# Editing a nanobody against flagellar protein FliT

The starting design was a 114-residue nanobody (VHH), seated against a mostly helical face of flagellar protein FliT from Burkholderiales. All structures and binding effects here were predicted by computer, not measured.

Target: MNANEVLAMYENLAGLTRQMSEAAKAGDWNEFANLNVEAKVEARSAAAGMPALEGAQRLRKIDLLKQLMANDRAIRDVTEPFDGQLDRALQAH

Starting nanobody: QVQLVESGGGLVQAGGSLRLSCAASGSISSFYAVGWYRQAPGKQRELVAAILRGGSTKYADSVKGRFTLSRDNAKNTVYLQMNSLKPEDTAVYYCNVMDLLGYWGQGTQVTVSS

Numbering runs sequentially along each chain, without an antibody scheme. In CDR1, Tyr32 lay against target Phe32, Ile75, Arg76 and Thr79 and hydrogen-bonded to Asp72. CDR2 met target Trp29, Thr79 and Glu80, while the CDR3 backbone bonded to target Asn36 and Lys40. Framework residues also contributed.

Each candidate was compared with the template, meaning the best design up to that point.

## Leu100Ile

With Leu100Ile, binding would probably be about the same, so the template stayed. Both side chains at this CDR3 position rested on target Thr17, and the backbone bond to target Asn36 survived, as one might expect from swapping isomers.

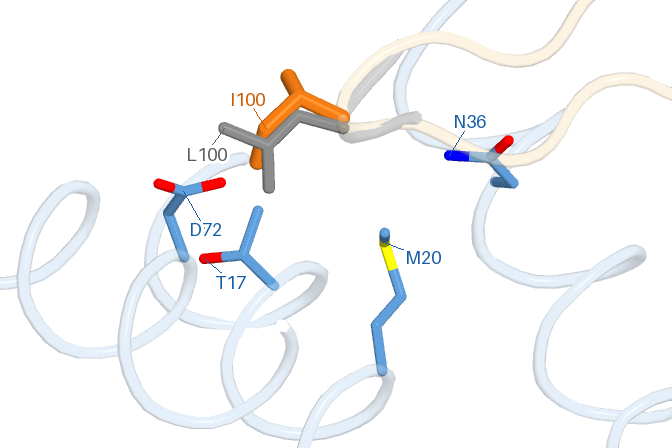
Leu100Ile near target Thr17, Met20, Asn36 and Asp72, with the old side chain gray, the new one orange and target residues blue. Dashes in these pictures mark polar contacts in a single prediction; a bond that most other predictions lack is treated as absent in the text.

## Asp99Glu

The computed verdict on Asp99Glu: it seemed to hurt binding, and was dropped. Either CDR3 residue bonded to target Asn36 through its backbone, so the contacts did not explain why a longer acid fared worse.

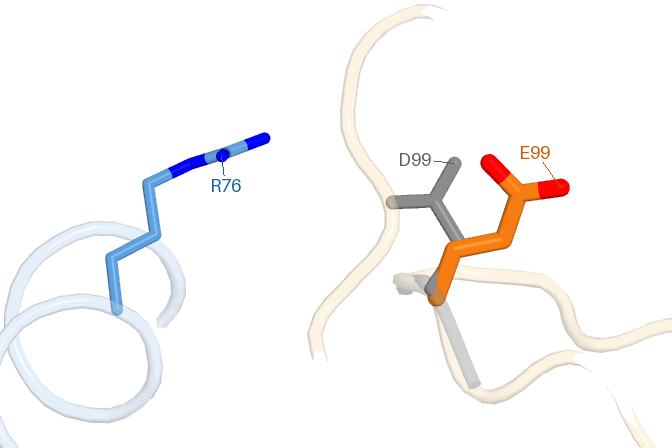
Asp99Glu with target Arg76.

## Leu52Phe

Compared with the template, Leu52Phe gave looser predicted binding. The CDR2 leucine had nestled against target Trp29 and Thr79. The phenylalanine variant could not be placed reliably, leaving a poorer fit of the ring as only a guess.

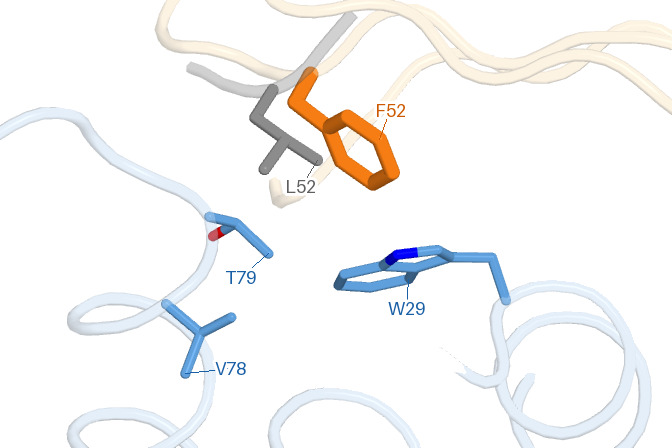
Leu52Phe with target Trp29, Val78 and Thr79.

## Arg53Gln + Gly54Tyr + Gly102Gln

The candidate carrying Arg53Gln + Gly54Tyr + Gly102Gln fell far short of the template in predicted binding. Arg53 had formed a salt bridge with target Glu80, and the glycines had made backbone bonds to target Thr79 and Lys40. No dependable complex emerged, and lost charge could not be separated from added bulk.

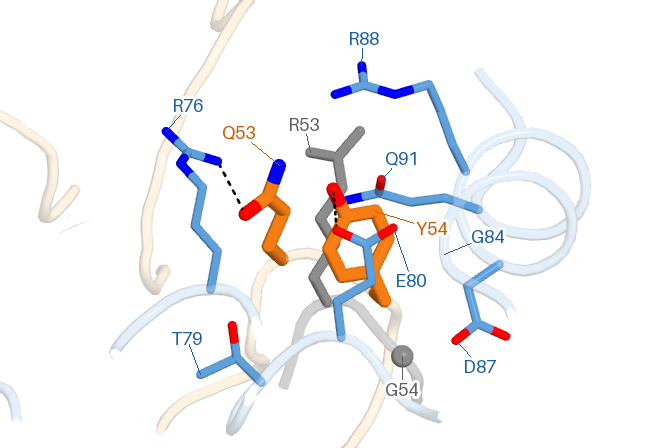
Gly54Tyr and Arg53Gln with target residues including Arg76, Thr79, Glu80 and Arg88.

## Leu101Asp

Making Leu101Asp would probably improve binding, and this candidate became the template. The CDR3 leucine had touched target Ala43, whereas aspartate found no steady partner, and binder Leu47 lost its backbone bond to target Asn30. Those contacts did not explain the gain. Possibly an acid suited the positive charge around target Lys40 and Arg44.

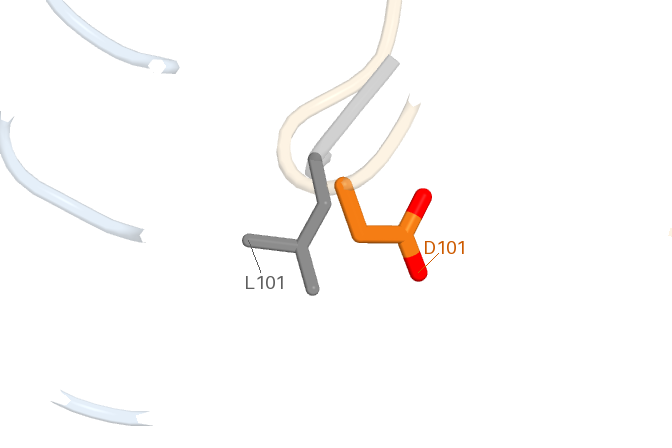
Leu101Asp, with the old binder laid onto the new pose and no target residue near enough to draw.

## Tyr32Phe + Asp99Glu + Leu100Met

In brief, Tyr32Phe + Asp99Glu + Leu100Met seemed to hurt modelled binding badly, and gave no trustworthy structure. Phenylalanine lacks tyrosine's hydroxyl, the likely donor to target Asp72. However, Asp99Glu had already done poorly alone, and the residue facing target Thr17 changed too, so the blame stayed unassigned.

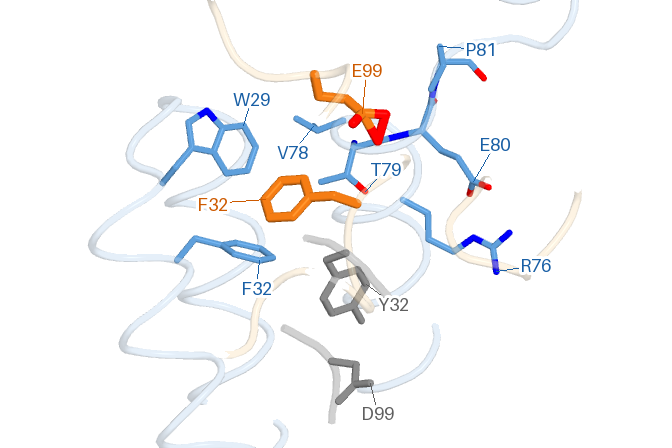
Tyr32Phe and Asp99Glu with target residues including Trp29, Phe32, Arg76 and Thr79.

## Leu100Phe

Leu100Phe produced tighter predicted binding than the template and was carried forward alongside Asp101. The ring kept leucine's contact with target Thr17 and also reached Ala39, while binder Gly102 gained a backbone bond to target Lys40. A broader nonpolar face plausibly covered this patch better.

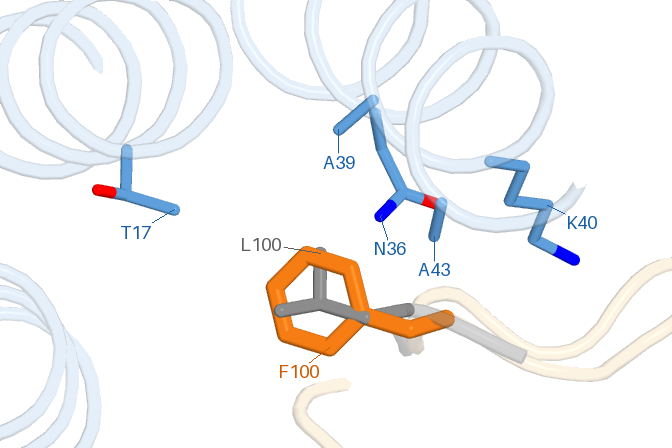
Leu100Phe with target Thr17, Asn36, Ala39, Lys40 and Ala43.

## Ser30Asp + Lys58Val + Phe100Ile

Carrying Ser30Asp + Lys58Val + Phe100Ile, the binder was predicted to underperform the template by a wide margin. Asp30 turned a hydrogen bond with target Arg76 into a salt bridge, and Val58 kept contact with target Trp29. Ile100, though, left target Thr17 and Ala39 and only grazed Lys40 and Ala43, while binder Gly102 lost its bond to that lysine. CDR3 looked the likeliest culprit, but was not isolated.

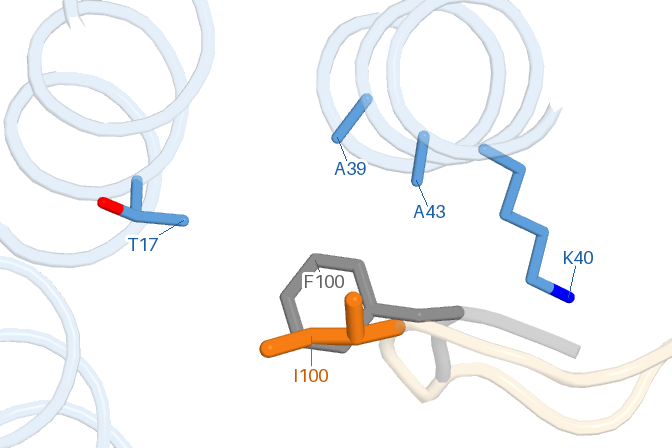
Phe100Ile with target Thr17, Ala39, Lys40 and Ala43.

## Ser56Gly

If Ser56Gly were made, binding would probably suffer. Neither CDR2 residue touched the target steadily, but hydrogen bonds around target Arg76 rearranged, and binder Asp99 lost the salt bridge it by then made with target Lys40. Glycine may have acted indirectly by loosening the loop.

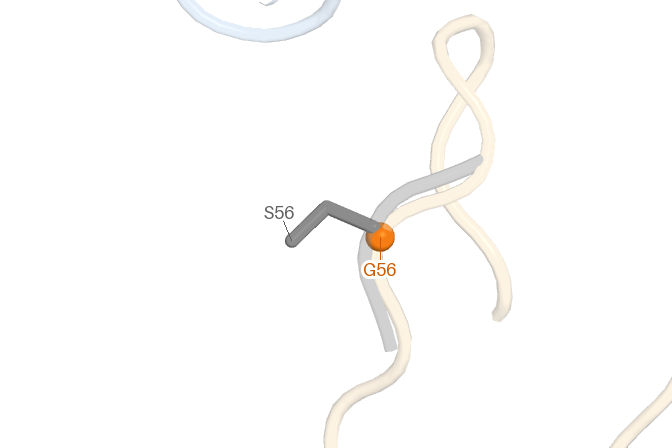
Ser56Gly, with no target residue near enough to draw.

## Ser30Asp + Gly54Lys + Phe100Tyr

A quick read on Ser30Asp + Gly54Lys + Phe100Tyr: predicted binding declined. Asp30 paired with target Arg76, and Lys54 added contacts along target Val78 to Pro81. Meanwhile, Tyr100 kept target Thr17 but lost Ala39, and binder Asp99 and Gly102 both let go of target Lys40. Those losses may have outweighed the additions.

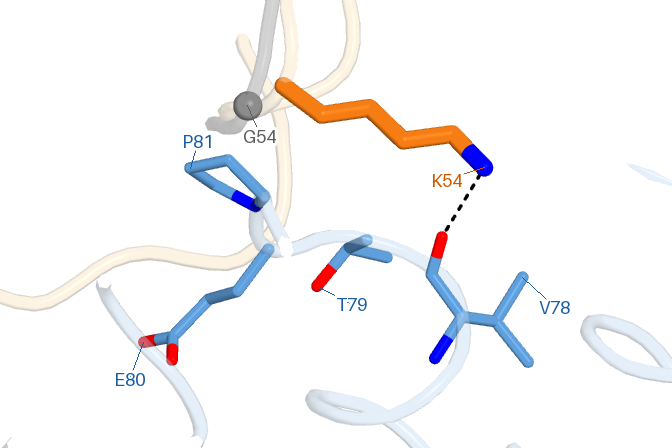
Gly54Lys with target Val78, Thr79, Glu80 and Pro81.

## Gly54Leu

Against the template, Gly54Leu yielded weaker computed binding. Leucine preserved the backbone bond to target Thr79 and added packing against Glu80, Pro81 and Gly84, so the contacts offered no explanation. This turn may favor a backbone shape that glycine adopts more easily.

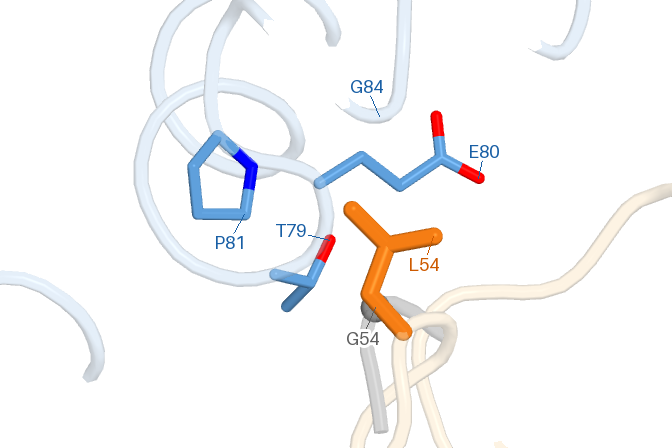
Gly54Leu with target Thr79, Glu80, Pro81 and Gly84.

## Gly102Glu

The Gly102Glu candidate trailed far behind the template in predicted binding. Glycine's backbone had bonded to target Lys40 and Arg44, but the glutamate variant had no reliable placement. Despite the complementary charge, a side chain may have obstructed that close approach.

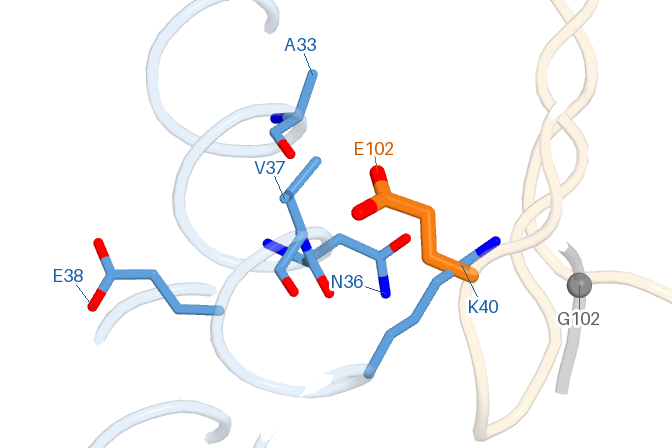
Gly102Glu laid onto the earlier pose, with target Ala33, Asn36, Val37, Glu38 and Lys40.

## Asp101Leu

Reverting with Asp101Leu would probably compromise binding severely. Aspartate had only brushed target Arg44, yet restoring leucine left no convincing complex. This agreed with the earlier gain, and suggested that charge or solvent exposure mattered more here than direct packing.

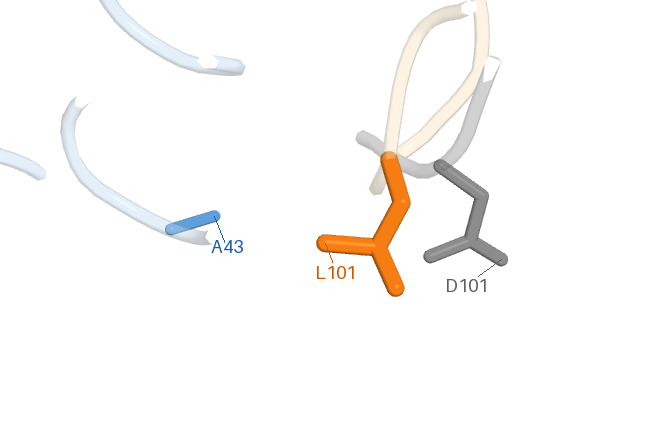
Asp101Leu laid onto the earlier pose, with target Ala43.

## Ser30Gly + Leu52Lys + Asp99Glu

The short answer on Ser30Gly + Leu52Lys + Asp99Glu: modelled binding dropped sharply. The edits removed the hydroxyl bonded to target Arg76, put a charge where leucine had met target Trp29 and Thr79, and lengthened the acid paired with target Lys40. The resulting pose was uncertain, and any of these could have contributed.

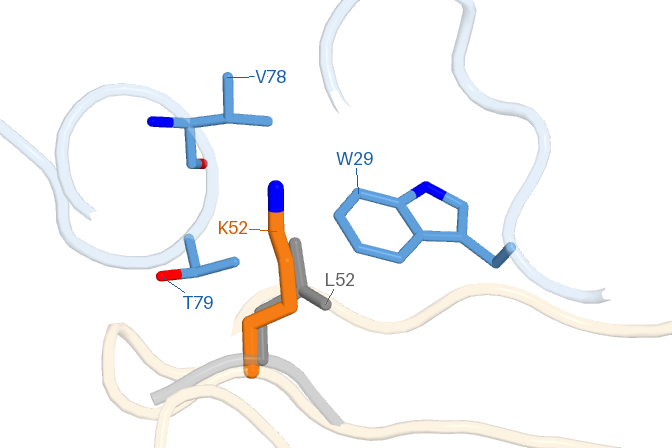
Leu52Lys laid onto the earlier pose, with target Trp29, Val78 and Thr79.

## Tyr32Trp + Lys58Phe + Asp99Ser

Together, Tyr32Trp + Lys58Phe + Asp99Ser produced tighter predicted binding, and all three entered the template. Like tyrosine, Trp32 lay against target Met20, Phe32 and Ile75 and hydrogen-bonded to Asp72, since an indole also combines a ring with a donor. Phe58 replaced lysine against target Trp29, offering an aromatic partner.

Ser99 kept the backbone bond to target Asn36 but gave up the salt bridge to Lys40, which now bonded to the backbone of binder Asp101 instead of Gly102. Binder Phe100 lost its contact with target Ala39. Better aromatic packing was a plausible cause of the gain, though no single edit could be credited.

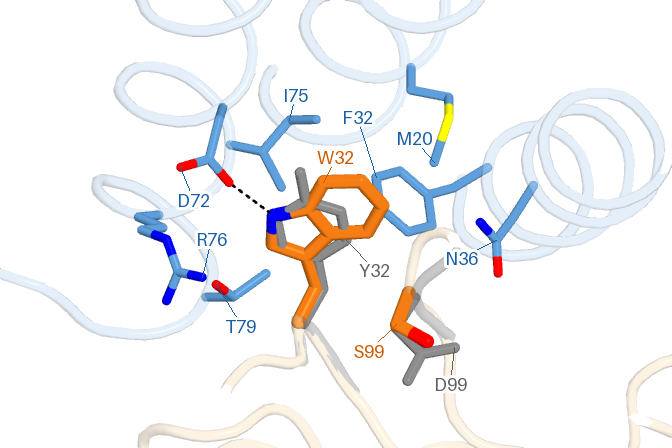
Tyr32Trp and Asp99Ser with target residues including Met20, Phe32, Asn36, Asp72 and Ile75.

## Arg53Phe

With Arg53Phe, the binder greatly underperformed the template in predicted binding. Arginine had bridged to target Glu80 despite the like charges of target Arg76 and Arg88 nearby. Phenylalanine held no steady contact and the binder shifted, suggesting that the salt bridge had helped anchor it.

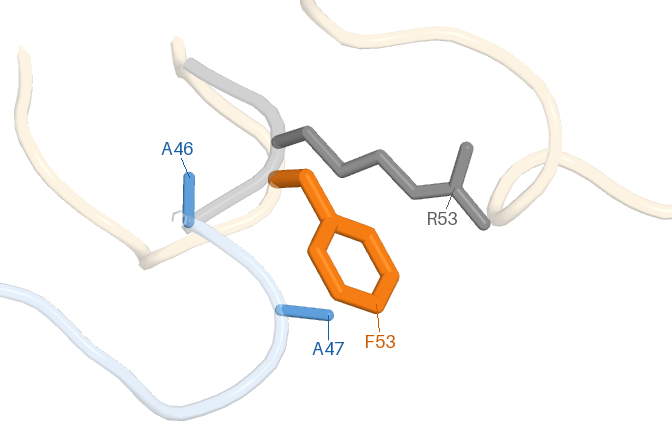
Arg53Phe, with the old binder laid onto the new pose, beside target Ala46 and Ala47.

## Leu52Phe on the updated template

Made in this background, Leu52Phe would probably weaken binding again. This time the ring was placed against target Trp29 and Thr79, just as leucine had been. The unchanged partners did not explain the loss, though leucine's smaller, branched shape may have fitted better.

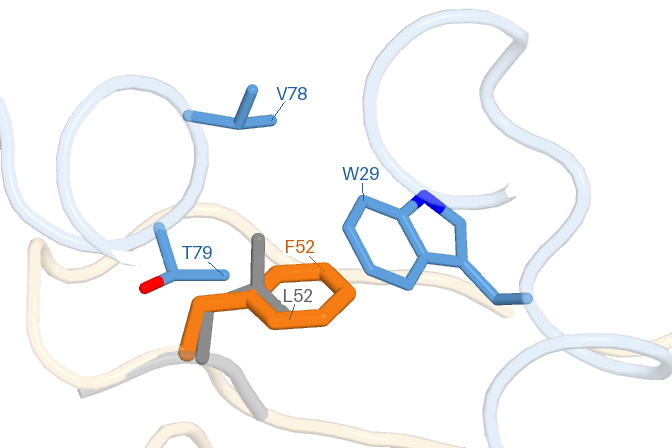
Leu52Phe beside target Trp29, Val78 and Thr79.

## Ser30Asn

As for Ser30Asn, it seemed neutral for predicted binding, and the template stayed. Serine's hydrogen bond to target Arg76 gave way to a glancing touch, while binder Trp32 picked up target Thr79. That bond was perhaps minor, or its loss was offset.

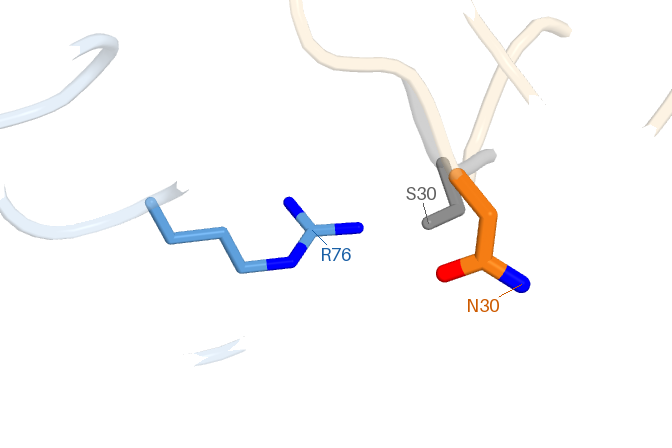
Ser30Asn with target Arg76.

## The best design and what FliT favors

The best design carried Tyr32Trp + Lys58Phe + Asp99Ser + Leu100Phe + Leu101Asp. It was predicted to bind far better than the start, with a confidently modelled interface.

Final nanobody: QVQLVESGGGLVQAGGSLRLSCAASGSISSFWAVGWYRQAPGKQRELVAAILRGGSTFYADSVKGRFTLSRDNAKNTVYLQMNSLKPEDTAVYYCNVMSFDGYWGQGTQVTVSS

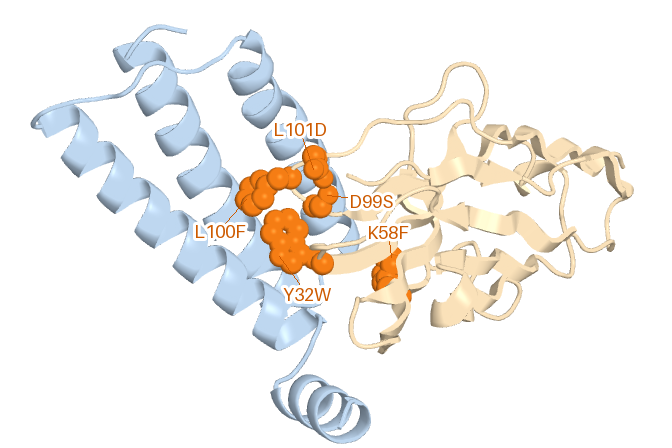
The final complex, with the target pale blue, the binder pale orange and side chains that differ from the start as orange spheres.

The predictions favor an aromatic hydrogen-bond donor at binder position 32, covering target Met20, Phe32 and Ile75 while reaching Asp72. Around target Trp29 they favor nonpolar packing from binder Leu47, Leu52 and Phe58, although Phe58 was only tested together with Trp32 and Ser99. CDR2 did best with Arg53 paired to target Glu80 and Gly54 bonded to the backbone of target Thr79.

In CDR3, they favor backbone bonds to target Asn36 and Lys40, phenylalanine at 100 over target Thr17, aspartate rather than leucine at 101, and glycine at 102. They argue against phenylalanine at 52 or 53, bulky residues at 54, glycine at 56, and glutamate at 99 or 102. Extra contacts or a matching charge alone did not guarantee better predicted binding.